User: The target is a cyclophilin-like domain-containing protein from Lactobacillaceae.

Target sequence: MKKISIEVQGKLYLAELEESKVSNEIQEQLPLNLKLNRSGSNEYYNSLPKSIKATANGTSHVQPGYIYYFAGSNAFSLNFADLNISPYSVIEIGRIVDSSLIEVLINGPETIDIKITLL

Starting nanobody, numbered sequentially: QVQLVETGGGLVQAGGSLRLSCAASGNTFSKLFMGWYRQAPGKQRELVAAIGIGGETNYADSVQGRFTISRDNAKNAVYLQMNSLTPEDTAVYFCNAVEFGPGSYRPKYDYWGQGTQVTVSS

In silico complex, binder last:
């Protein structure tokens, strides 16, 4: 796992990215500034600036506190609730370590600006 | 608009194999999430198999290990290889295509073929 910080609303939160082919391609794009959109009651997401060439098996059951990648739209996702998204799947690329960020996401607005930096 | 045409259905004896094909119209095929669904008489339409833009696959438990979905972006086609067929596989099989919005795994447009009958006799 590679340590990262996620800055939201001027505050830094600890998270981790996996050391996988998909996650490593995402890490090569760091630092990132993203405007994330809230979708339903489970995630904040948006497209990465560069496409990912690697592939991996995914999951259709997204879980709170996990960071996912969706190949279909090149999307980065911070997840804060359980959801079954079958027949679609997302690739796990990391997790939120500082659980207080999960509460921030649960109660958050329609959009958030985040900055993601390797530690 | 996307138009989908299924072929390859028919009558086959139990234990046999069939290969279904779905031809898609349009120049955006490589951006579509593709799937096969089936509907048996008196039952709801159910997922059989799906294949994503990056080639990732998802199968219903009842067909895992027997069916294989694949895609050929150069031919704008998706295929379902069905092996070890049983009478319980008898259904109309529908091709499905999904177009996603930017940065989301939620469908923007959802397209369906007319279906092809698969009948497995004992």

Advisor: All structures and binding effects discussed here are computed predictions, not measurements.

User: The binder's G54, in CDR2, only grazes target T55. Is G54H a predicted upgrade?

Advisor: Yes, an upgrade, and this variant becomes the parent sequence. H54 packs against target T55, probably supplying surface that glycine lacks.

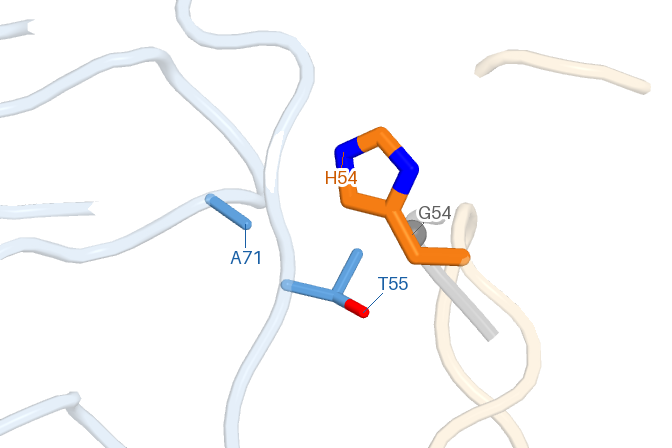
G54H near target T55 and A71, with the old side chain gray, the new one orange and target residues blue. Here and below, any dashes link polar atoms that lie close in one sampled model; the text counts only contacts that most of the models share.

User: Binder F33, in CDR1, rests on target P87 and Y88. In CDR3, G101 brushes target S73, while R106 hydrogen-bonds to target S39 and N42 and forms a salt bridge with E43. Would F33Y+G101L+R106S be a predicted step backward?

Advisor: Yes, modelled binding worsens greatly, and no reliable pose emerges. Losing the salt bridge or crowding the loop could contribute, but the three effects cannot be separated.

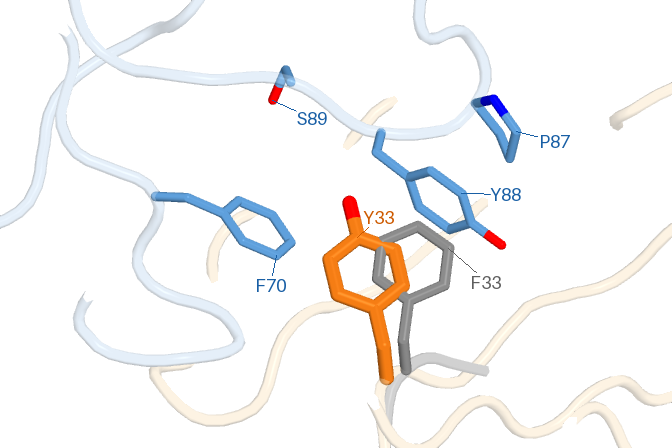
F33Y beside target F70, P87, Y88 and S89.

User: Binder G55 has no stable contact. G103 and S104 hydrogen-bond through their backbones to target S47 and S73 respectively, and S104 lies against Y45. Is predicted binding gained or reduced with G55L+G103H+S104N?

Advisor: Gained, making this the parent sequence. L55 takes over from H54 on target T55, and H103 merely skims Y45. N104 hydrogen-bonds to target E43 and S73 and packs against E43, Y45 and F70. Binder F33 shifts to target F70, A71 and G72. The amide plausibly suits this mixed polar and aromatic patch, though the gain belongs to all three substitutions together.

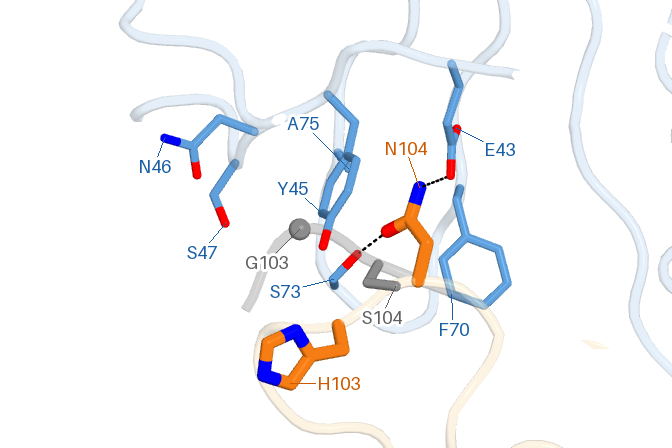
S104N and G103H among target E43, Y45, S47, F70 and S73.

User: Binder I53 packs against target A71, and P102 lightly touches Y45 and S73. In the model, does I53V+P102M tighten or loosen the complex?

Advisor: It loosens the complex considerably. V53 hardly reaches target A71, M102 stays peripheral, and binder P107 loses target Y88. These small changes do not explain so large a drop.

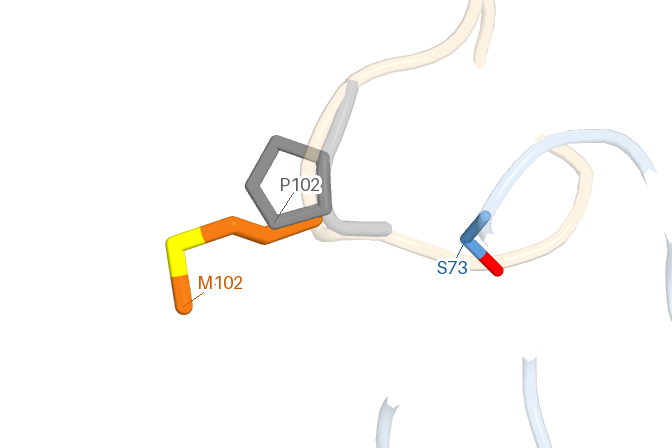
P102M near target S73.

User: Binder N104 bonds to target E43 and S73, Y105 sits against E43, F70, I85 and V90, and P107 rests on Y88. Describe the predicted binding consequence of N104K+Y105F+P107D.

Advisor: Decline. It is steep, with no dependable pose. The variant adds two charges beside target aromatic rings and removes a hydroxyl, any of which might unsettle CDR3.

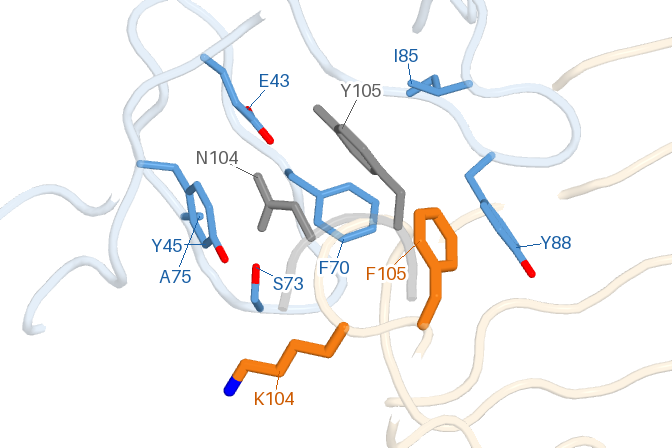
Y105F and N104K overlaid on the parent pose, near target E43, Y45, F70, I85 and Y88.

User: Is P102V alone a predicted upgrade, given the binder proline's faint contact with target Y45 and S73?

Advisor: No, a downgrade. V102 makes the same faint contacts, so they offer no explanation. Proline may help shape the loop in a way valine cannot.

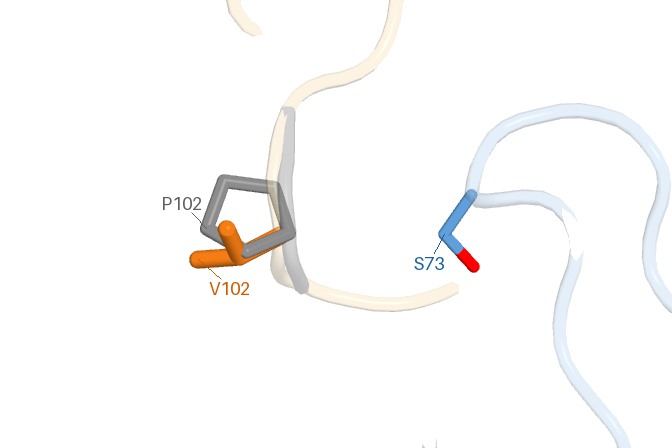
P102V near target S73.

User: Binder H54 now hydrogen-bonds to the target backbone at I52, A54 and A56, and packs against I52, K53, A71 and I91. Binder V98 touches target Y88, and Y105 lies on the patch around F70 and I85. Would H54V+V98W+Y105M be a step backward in the model?

Advisor: Yes, a long one, leaving no credible pose. Valine lacks histidine's hydrogen-bonding side chain, tryptophan may be too bulky, and methionine gives up a ring. Which matters most is unresolved.

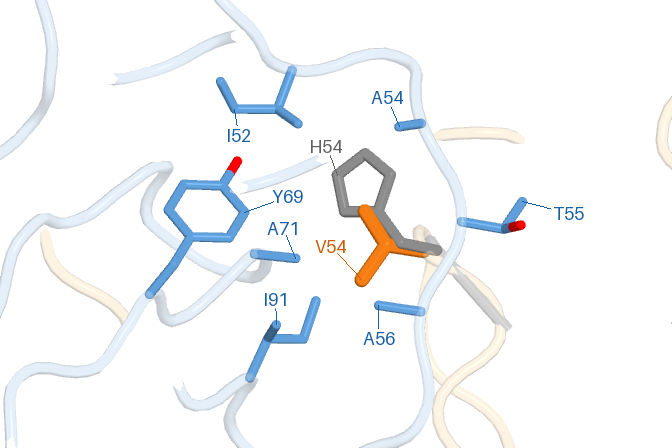
H54V overlaid on the parent pose, near target I52, A54, A56, A71 and I91.

User: Besides H54 on the target backbone and P102 near Y45 and S73, the binder has E56 against target S89 and I91. Is predicted binding gained or reduced with H54L+E56L+P102L?

Advisor: Reduced. L54 makes a backbone hydrogen bond to target T55 and packs against Y69 and A71. L56 adds target N57 and G58, L102 only brushes Y45, and binder F33 returns to target P87 and Y88. The new nonpolar contacts may not repay the lost histidine bonds or proline.

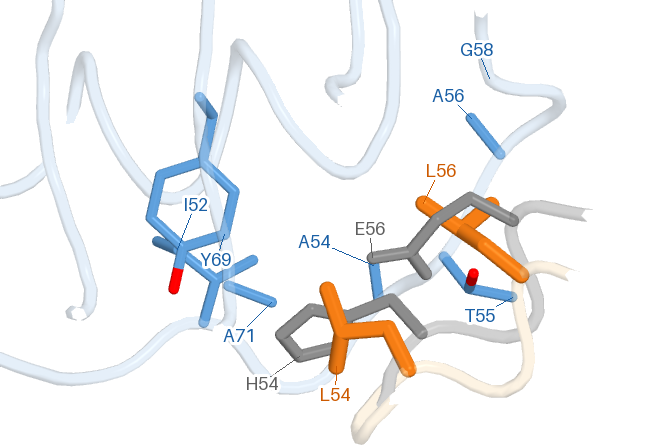
H54L and E56L near target I52, A54, T55, G58, Y69 and A71.

User: Binder H54 bonds to target I52, A54 and A56, and N104 to E43 and S73. Does H54Y+N104S tighten or loosen the modelled complex?

Advisor: It loosens it markedly. Y54 keeps only the I52 bond and packs against target T55 and A71. S104 still bonds to target E43 and S73 but packs only against Y45. Binder G101 gains a bond to target S73, and F33 again slides to P87 and Y88. Both replacements seem to fit less snugly, though neither is isolated.

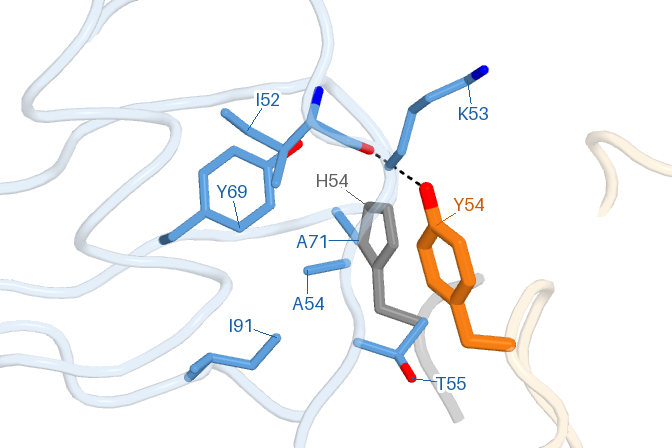
H54Y among target I52, A54, T55, A71 and I91.

User: Binder N58, in CDR2, hydrogen-bonds to target S60, S86 and the P87 backbone. What is the predicted binding consequence of N58D?

Advisor: None. D58 keeps both serine bonds and trades the P87 bond for packing, so the serine hydroxyls apparently accept either an amide or a carboxylate. The parent sequence keeps N58.

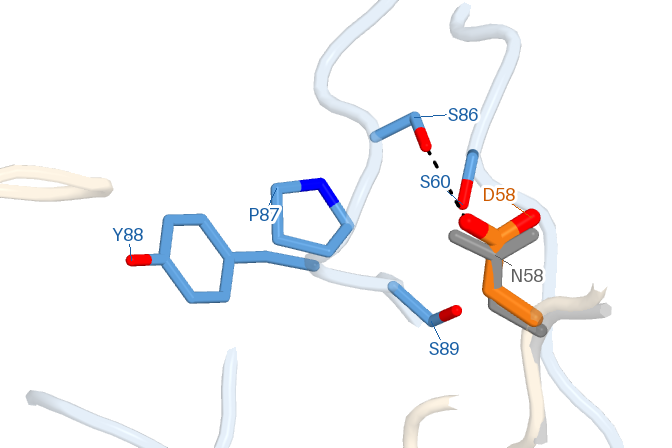
N58D beside target S60, S86 and P87.

User: Binder L55 leans on target T55, and N104 nestles against E43, Y45 and F70. Is L55F+N104Q a predicted upgrade?

Advisor: No, a downgrade. F55 still meets target T55. Q104 keeps the bonds to target E43 and S73 but loses F70, and binder A50 leaves target P87. The longer amide may fit less well, or the added ring may be responsible.

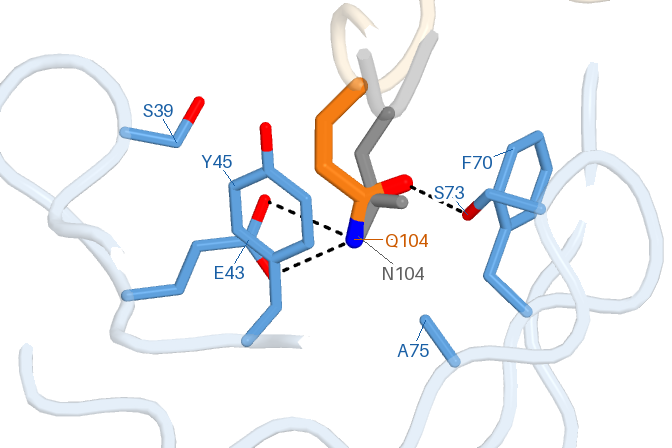
N104Q among target E43, Y45, F70 and S73.

User: Binder H103 skims target Y45, while N104 engages E43, Y45, F70 and S73. Would H103G+N104S be a predicted step backward?

Advisor: Yes, modelled binding worsens sharply. G103 regains its bond to target S47, but S104 loses E43 and F70. Binder F33 returns to target P87 and Y88, and H54 to T55. Since L55 remains, it evidently cannot sustain the earlier gain alone. The richer contacts of N104 make it the likelier contributor of the reverted pair.

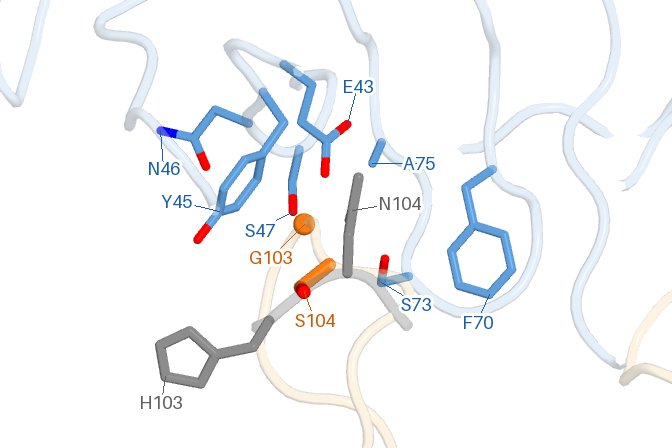
N104S and H103G among target E43, Y45, S47, F70 and S73.

User: In CDR3, F100 packs against target F70, G72 and Y88, G101 grazes G72 and S73, and Y105 covers E43, F70, I85 and V90. Is predicted binding gained or reduced with F100N+G101D+Y105A?

Advisor: Greatly reduced, with no trustworthy pose. Removing two rings around target F70 probably strips away much of the hydrophobic interface, although the added charge could also hurt.

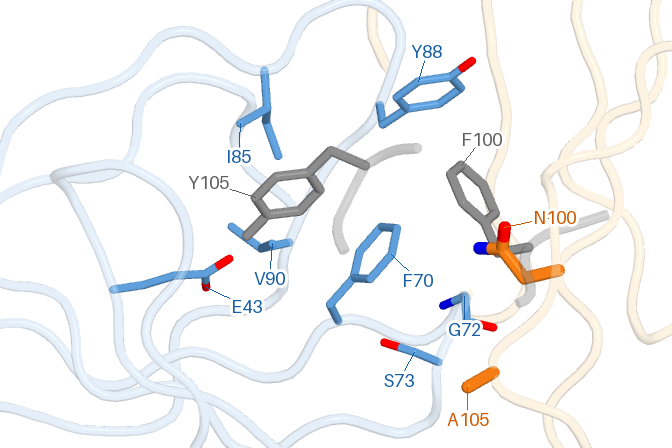
Y105A and F100N overlaid on the parent pose, near target F70, G72, I85, Y88 and V90.

User: Binder L55 touches target T55, and F100 sits against F70, G72 and Y88. Does L55F+F100Y tighten or loosen the modelled complex?

Advisor: It loosens it severely, and the pose becomes uncertain. F55 allowed a pose alongside Q104, so suspicion falls on Y100, whose hydroxyl may lack room or a partner. That remains an inference.

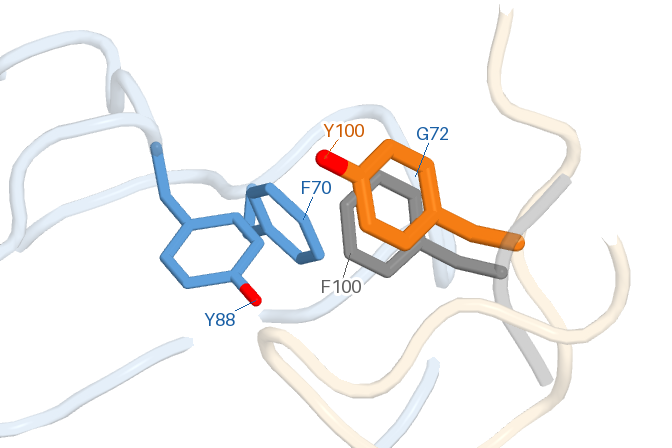
F100Y beside target F70, G72 and Y88.

User: Binder L55 rests on target T55, V98 on Y88, and N104 on E43, Y45 and F70. Give the predicted binding consequence of L55G+V98G+N104S.

Advisor: Decline. It is large, and no convincing pose remains. All three substitutions remove side-chain bulk, probably weakening several contact points at once.

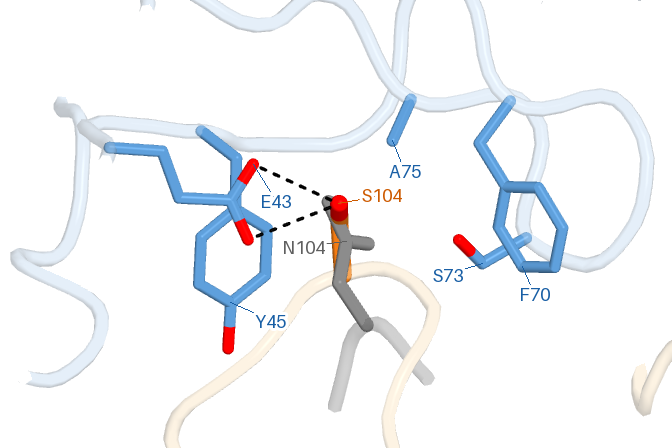
N104S near target E43, Y45, F70 and S73.

User: Binder I53 lies against target A71, and P102 barely reaches Y45 and S73. Is I53Q+P102R a predicted upgrade?

Advisor: No, more of a sidegrade, so the parent sequence stays. Q53 still packs against target A71, and R102 brushes N37, Y45 and S73. Binder A50 and P107 lose target P87 and Y88 respectively. Proline at 102 is thus replaceable in this pairing, though opposing effects could be cancelling.

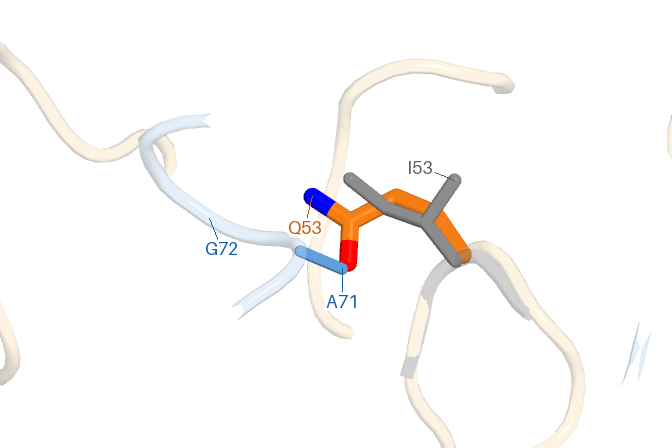
I53Q near target A71 and G72.

User: Binder F33 packs against target F70, A71 and G72, and I53 against A71. Would F33W+I53T be a predicted step backward?

Advisor: No, a large step forward, and it becomes the parent sequence. W33 spans target F70, G72, Y88 and S89, while T53 only grazes A71. Binder T57 gains hydrogen bonds to target N57, and H54 loses target K53, A54 and I91. The larger ring plausibly bridges two patches that phenylalanine alternated between, perhaps with threonine making room, but neither substitution is tested alone.

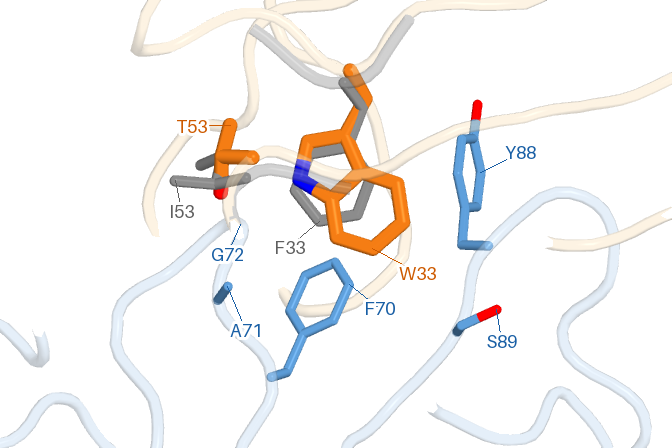
F33W and I53T among target F70, A71, G72, Y88 and S89.

User: Which design comes out best, and what does this target want from a binder?

Advisor: The best carries F33W+I53T+G54H+G55L+G103H+S104N. Its modelled interface is confident, and its predicted binding is far better than the starting nanobody's.

Final sequence: QVQLVETGGGLVQAGGSLRLSCAASGNTFSKLWMGWYRQAPGKQRELVAAIGTHLETNYADSVQGRFTISRDNAKNAVYLQMNSLTPEDTAVYFCNAVEFGPHNYRPKYDYWGQGTQVTVSS

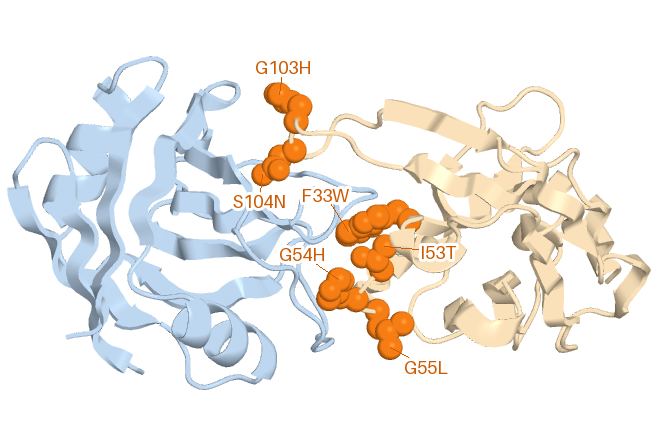
The final complex, with the target pale blue, the binder pale orange and side chains that differ from the start as orange spheres.

The predictions favor aromatic side chains around target F70 and Y88: binder W33, paired with a small T53, along with F100 and Y105, which also reaches target I85 and V90. Binder L47 and A50 add nonpolar packing on target P87, as P107 does on Y88.

Around that core, they favor well-sized polar groups: binder H54 against the target backbone at I52 and A56, N104 between target E43 and S73, T57 at target N57, and asparagine or aspartate at binder 58 for target S60 and S86. Binder L55 covers target T55.

They argue against valine at binder 102. Every variant that replaces H54, F100, N104 or Y105 also fares worse, even with similar side chains, so those residues are best kept, although each such variant carries other substitutions too.